# A nanobody against an XRE family transcriptional regulator

How does a binder grip a surface built largely from small side chains? This site, on an XRE family transcriptional regulator from Aurantimonadaceae, offers alanine-rich helices, a few larger hydrophobic groups, exposed backbone and scattered charges. A nanobody must cover the nonpolar patches while finding partners for the polar atoms it buries. All structures and binding effects here are computational predictions, with no experimental measurement behind them.

Target sequence: MTAADVRQILAAACRTAGSAKAWAAANGCSPSYVAEVLAGTRDPGPKILDGLGVEKVVGYRRVTCPE

Starting nanobody: QVQLQESGGGLVQAGGSLRLSCAASERISDDTIMGWFRQGPGKEREFAAAIYLVVNYTYYADSVKGRFTISRDNDKNTVYLQMNSLKPDDTAVYYCAALRIGHRIRVGDESSYDYWGQGTQVTVSS

Predicted structure:
Amino acid sequence: MTAADVRQILAAACRTAGSAKAWAAANGCSPSYVAEVLAGTRDPGPKILDGLGVEKVVGYRRVTCPE
Amino acid sequence: QVQLQESGGGLVQAGGSLRLSCAASERISDDTIMGWFRQGPGKEREFAAAIYLVVNYTYYADSVKGRFTISRDNDKNTVYLQMNSLKPDDTAVYYCAALRIGHRIRVGDESSYDYWGQGTQVTVSS
């Protein structure tokens, strides 16, 4: 799951809640934070990830084609 | 209003495979999570698998990970559960369910799902 996928899920959640502001209020986020994540100018942080039922996994993998 | 109908259950020998289908009576919005739950004899209903339709992201219970695959047919509003390497412990009634993506998503929590199918029996003989 990519950050773009998380943004699409967030957009769906906001549609169901009626607005990004409504979703933000229900999840303890500022409306501007949610709007920035939806626009792609900010990565989704813990409050958004928790509200969407996803977790961020950080790892390392071998790069076979670095270019 | 949306009706879900499972099919594809039956009797299968251990080590075998079976594919379940879940058909919706009308178009399901991509703002939906489709899930499969199962209830074995004398057990509570438990989560097996889910798919976030908006991005086709899949999530599995540990007990089925690597053996079961959830997928969708975009044109038919149908979700599938491919079950491989079946074990007697997989014997259960399998339920399809739908959850609208909303305030707080917990795909493993059956109380979050708004629509349920009637269930289809899967029996795995040893």

Numbering is sequential along each chain, not by an antibody scheme. Changes are always to the binder, and each trial is compared with the incumbent, the best design so far.

At the start, the binder's CDR1 reaches target A12 and R15, while CDR2 covers target M1, D5, Q8 and I9. CDR3 runs from the same helix past target W23 and A26 to target D50, G51 and L52.

## Around the target's N-terminal helix

Trial 1 combines D31->A in CDR1 with G102->E in CDR3, and ranks far lower. In the incumbent, binder D31 rests on target A12 and forms a salt bridge with target R15, while the backbone of binder G102 hydrogen-bonds to target W23. The variant has no reliable pose. Either the deleted charge or the added one could be responsible.

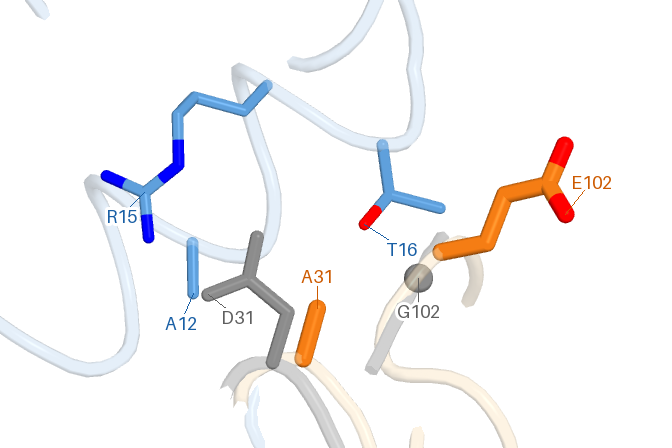
D31->A and G102->E near target A12, R15 and T16, with old side chains gray, new ones orange and target residues blue. Each close-up shows one of several predicted models, with close polar atoms joined by dashes; the text goes by what most predictions agree on, which may be fewer bonds.

Trial 2 makes V54->I in CDR2 and is predicted to bind better, becoming the incumbent. Both side chains lie against target Q8 and I9, but isoleucine's extra carbon may fill the space more snugly. Hydrogen bonds also appear from binder Y52 to the target G53 backbone and from binder R100 to target T16.

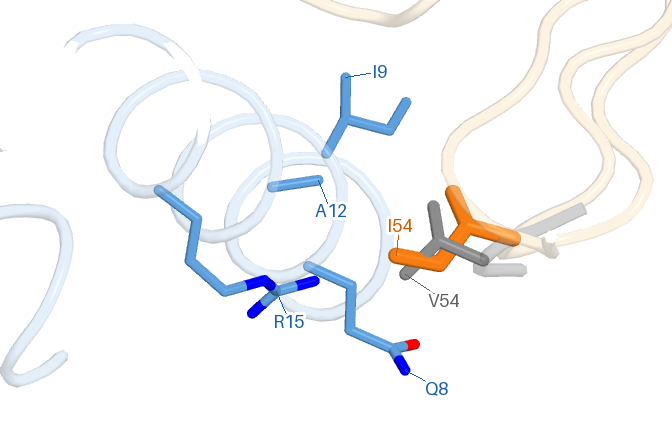
V54->I beside target Q8, I9, A12 and R15.

Trial 3 tries Y57->D in CDR2, and the predicted effect is negative. The tyrosine packs against target M1 and V54. Aspartate keeps only M1 and brings a negative charge close to target D5, so repulsion is a plausible cause. Binder Y52 also loses its hydrogen bonds to target backbone, and gains elsewhere do not compensate.

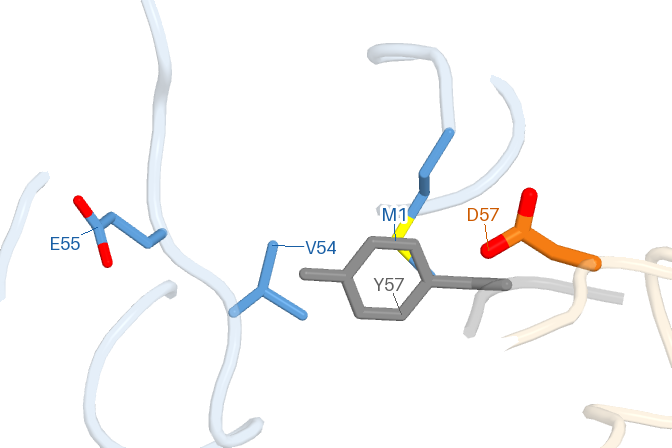
Y57->D with target M1, V54 and E55.

## The W23 patch and the neighboring helix

Trial 4 pairs Y57->H with H103->L in CDR3. It ranks higher, and both changes are carried forward. Binder H57 keeps contact with target M1 without aspartate's negative charge. Binder L103 preserves the backbone hydrogen bonds to target W23 and N27, and extends the packing from target A26 to A17 and W23. Leucine suits this nonpolar patch, although neither change is tested alone.

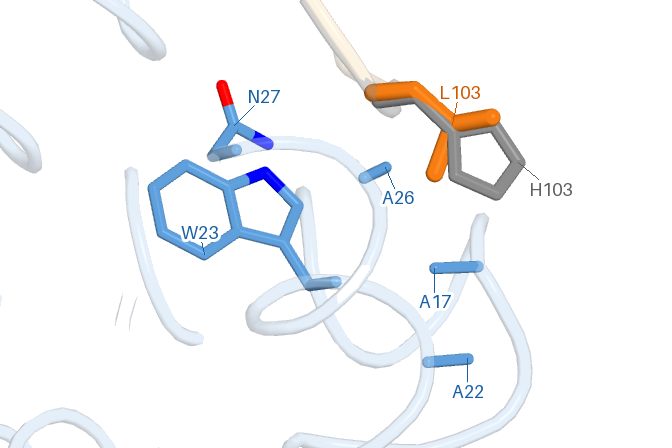
H103->L among target A17, A22, W23, A26 and N27.

In trial 5, R100->N with G102->D, both in CDR3, is computed to be strongly unfavorable. Binder R100 packs on and hydrogen-bonds to target T16, whereas the shorter asparagine makes no lasting contact. Binder D102 only grazes target A13, T16 and W23, none of which offers a countercharge. Binder I101 also slips off target I9.

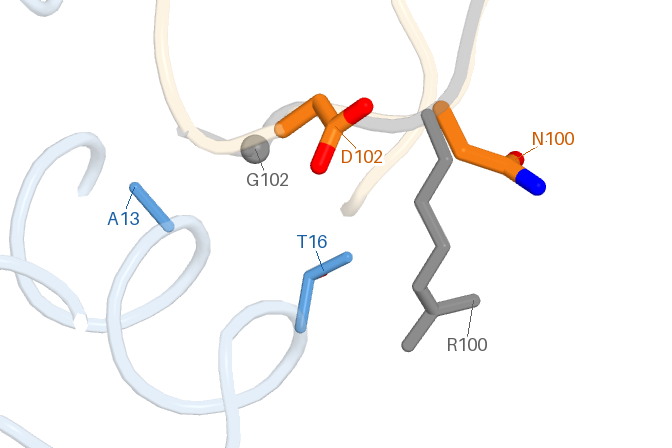
R100->N and G102->D near target A13 and T16.

Trial 6 introduces I54->V, V55->H, G102->M and I105->S, and is predicted to bind much worse. In the incumbent, binder I54 and V55 cover target Q8 and I9, while binder I105 packs on target L52 and pairs its backbone with target G51. No dependable pose remains, so the damage cannot be traced to any one change.

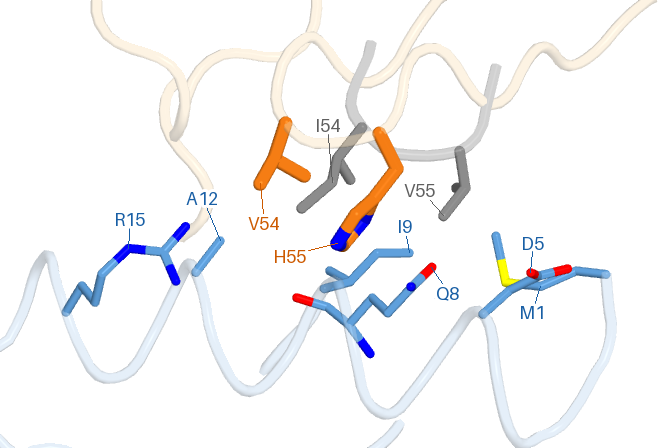
I54->V and V55->H with target M1, D5, Q8, I9, A12 and R15.

## The stretch from target D50, and the surface near I9

Trial 7, R106->Y in CDR3, ranks lower. The arginine forms a salt bridge with target D50 and a hydrogen bond to its backbone. Tyrosine is large but uncharged, and finds no stable contact in their place.

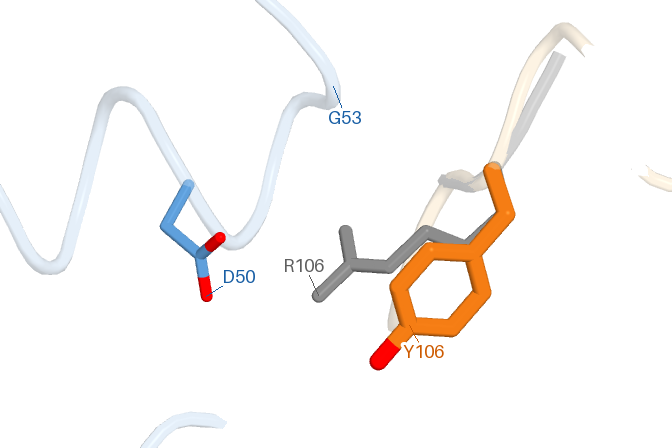
R106->Y near target D50 and G53.

Trial 8 brings together Y52->W, T58->A, Y59->P and I105->H. The predicted effect is positive, and all four enter the incumbent. Binder W52 gives up tyrosine's hydrogen bonds to target backbone but spreads from target I9 onto M1 and V54, a good hydrophobic match for an indole ring. Binder position 58 has no steady contact before or after, and binder P59 drops the tyrosine's contacts with target G53 and E55.

Binder H105 merely brushes the target, and the backbone pairing with target G51 passes to binder R104. Binder L103 shifts from target A17 toward N27 and G51, and binder I101 leaves target I9. The tryptophan is an appealing explanation for the gain, but it is not isolated.

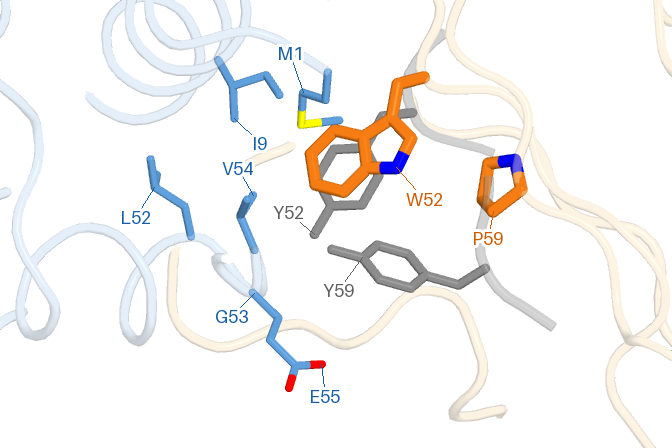
Y52->W and Y59->P with target M1, I9 and L52 through E55.

Trial 9 makes I101->V in CDR3 and is predicted to bind worse. Both residues pack on target A12 and A13 and hydrogen-bond through their backbone to target T16. The unchanged contacts do not explain the loss, though valine may cover the small alanines less fully.

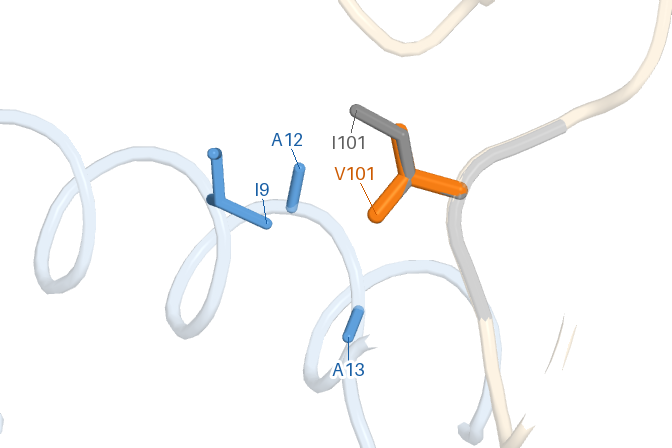
I101->V beside target I9, A12 and A13.

## CDR3 between target W23 and G53

Trial 10 combines I54->S, G102->E, L103->P and R106->K, and is predicted to be severely damaging. No convincing pose emerges. The changes remove hydrophobic bulk from beside target Q8 and W23, add an acid at binder position 102, and shorten the partner of target D50. Proline also restricts the loop's backbone.

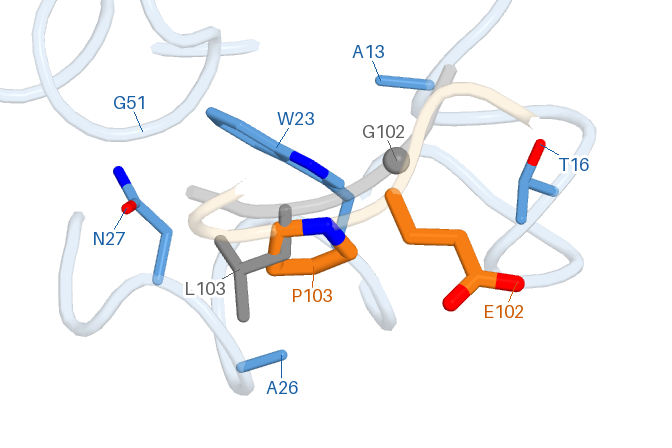
L103->P and G102->E, laid onto the incumbent's pose, near target T16, W23, A26 and N27.

With W52->I, I54->S, L103->Q and R104->K, trial 11 ranks far lower. Again the binder cannot be placed with confidence. In the incumbent, these positions touch target M1, I9, Q8, W23 and G51, among others. Shrinking or making polar several hydrophobic side chains at once probably leaves too little nonpolar contact.

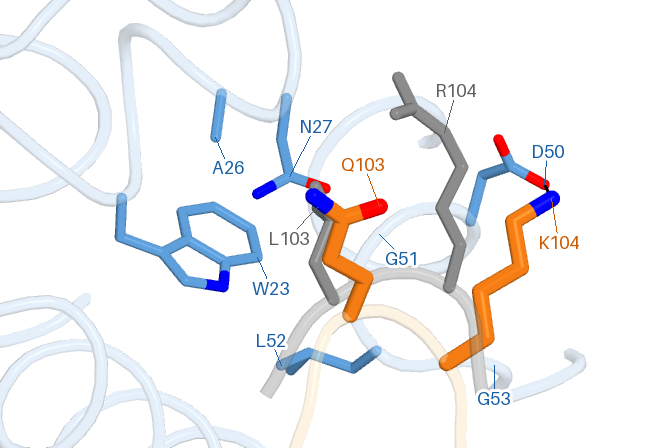
L103->Q and R104->K near target W23, A26, N27 and D50 through G53.

Trial 12, G108->S in CDR3, is predicted to be tolerated, ranking about level with the incumbent, which stays. Neither residue holds a contact with the target. Binder R104 gains a hydrogen bond to the target A26 backbone while binder R106 loses its salt bridge, and the two may offset each other.

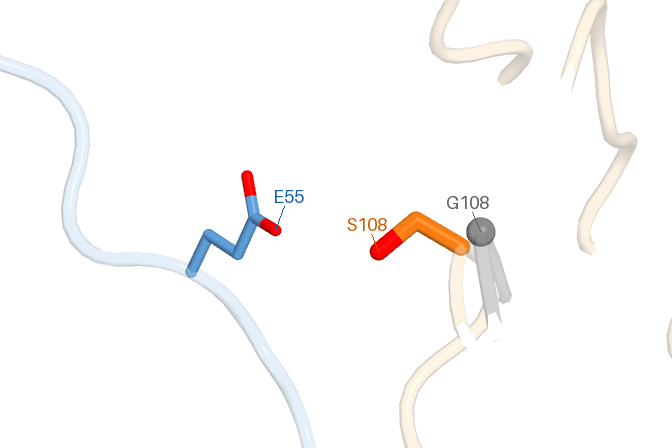
G108->S with target E55.

Trial 13 makes R106->L and is computed to be very unfavorable. Leucine retains none of arginine's contacts with target D50 and G53, and binder L103 loses its packing on target N27 and G51. Since trial 12 loses the salt bridge alone at this position without penalty, arginine's reach and backbone hydrogen bond probably matter along with its charge.

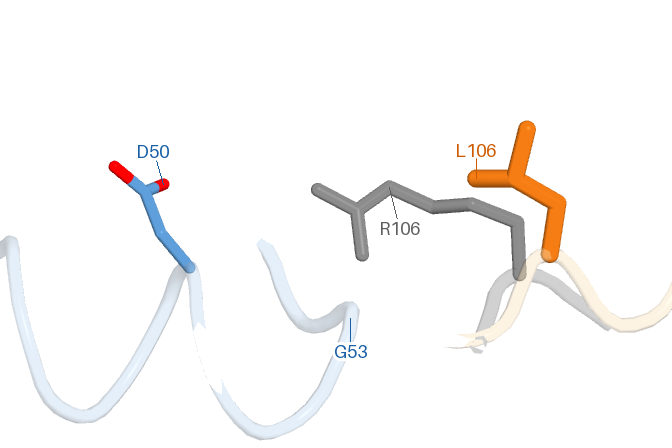
R106->L near target D50 and G53.

## The surface by target T16 and W23

Trial 14, G102->N, is predicted to bind far worse. Glycine's backbone hydrogen bond to target W23 gives way to an uncertain pose. With no contacts to inspect, one can only suggest that a short polar side chain is poorly satisfied on this largely nonpolar surface.

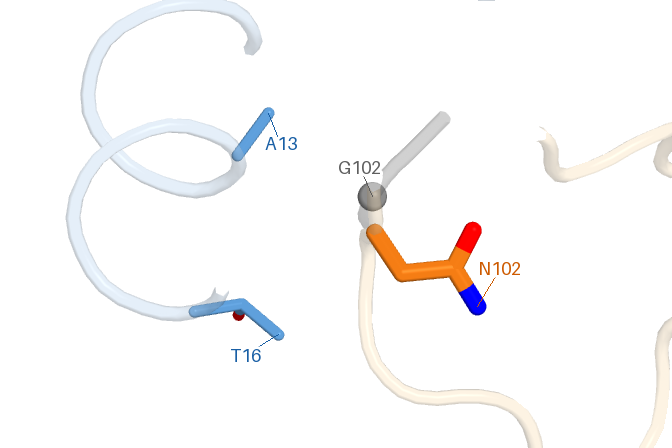
G102->N near target A13 and T16.

Trial 15 pairs H57->Y with G102->Y, and the predicted effect is strongly negative. Binder position 57 still touches target M1. Binder Y102 keeps the backbone hydrogen bond and adds packing on target T16, A17 and W23. However, binder R100 loses its packing on target T16, and binder R106 loses both bonds to target D50.

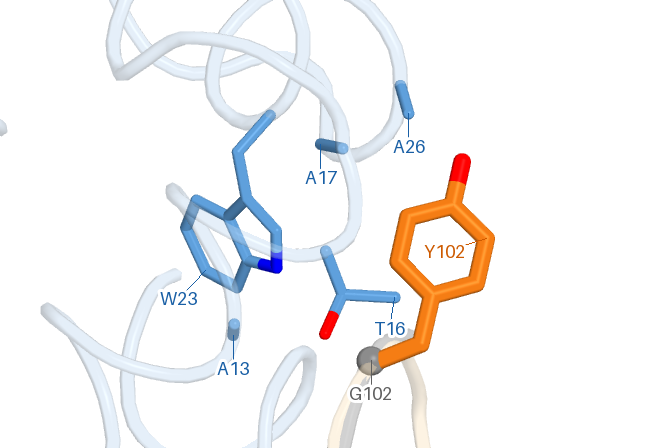
G102->Y among target A13, T16, A17, W23 and A26.

Trial 16 pairs I33->V in CDR1 with G102->Y. It is predicted to be advantageous and becomes the incumbent. Binder position 33 has no steady target contact either way. Binder Y102 packs as in trial 15, but binder R100 and R106 now keep their contacts. Position 102 therefore has room for a ring, and the accompanying change seems to decide the result. Whether Y57 hurts, V33 helps, or both remains unresolved.

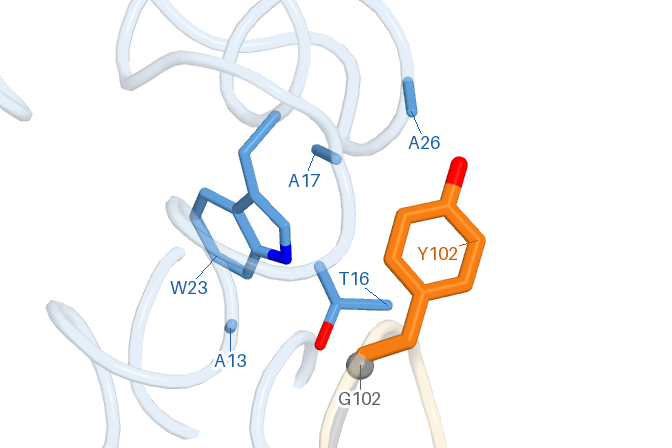
G102->Y with target A13, T16, A17, W23 and A26.

## What this target wants

The trial 16 design is the best overall, ranking far higher than the start, with a confidently modelled interface.

Final nanobody: QVQLQESGGGLVQAGGSLRLSCAASERISDDTVMGWFRQGPGKEREFAAAIWLIVNHAPYADSVKGRFTISRDNDKNTVYLQMNSLKPDDTAVYYCAALRIYLRHRVGDESSYDYWGQGTQVTVSS

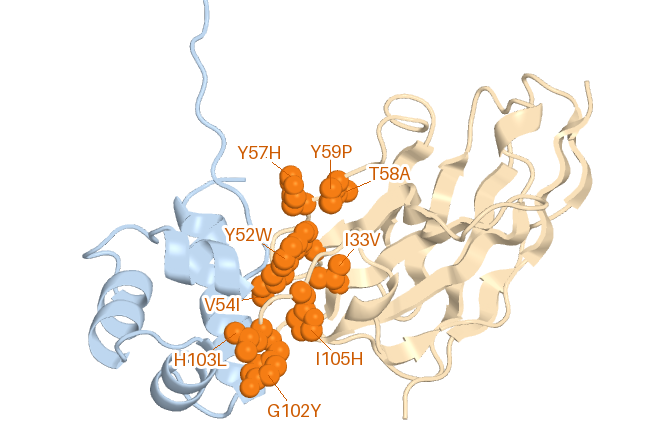
The final complex, with the target pale blue, the binder pale orange and side chains that differ from the start as orange spheres.

The predictions favor broad hydrophobic coverage. In CDR2, binder W52, I54 and V55 surround target I9, with H57 on target M1. In CDR3, binder I101 covers target A12 and A13, while Y102 and L103 lie against target W23. Isoleucine outranks valine at both 54 and 101, whereas support for W52, H57, Y102 and L103 comes only from combined changes.

Polar contacts frame this packing. Binder R106 meets target D50 and is preferred to tyrosine or leucine. Binder D31 pairs with target R15, R100 bonds to target T16, and the CDR3 backbone bonds to target T16, W23 and G51.

The predictions argue against an acid at binder position 57, near target D5, and against stripping hydrophobic bulk from the interface. At binder position 102, asparagine fares badly alone, as do aspartate, glutamate and methionine in combinations. Even tyrosine is favored there only in the design that keeps the surrounding arginine contacts.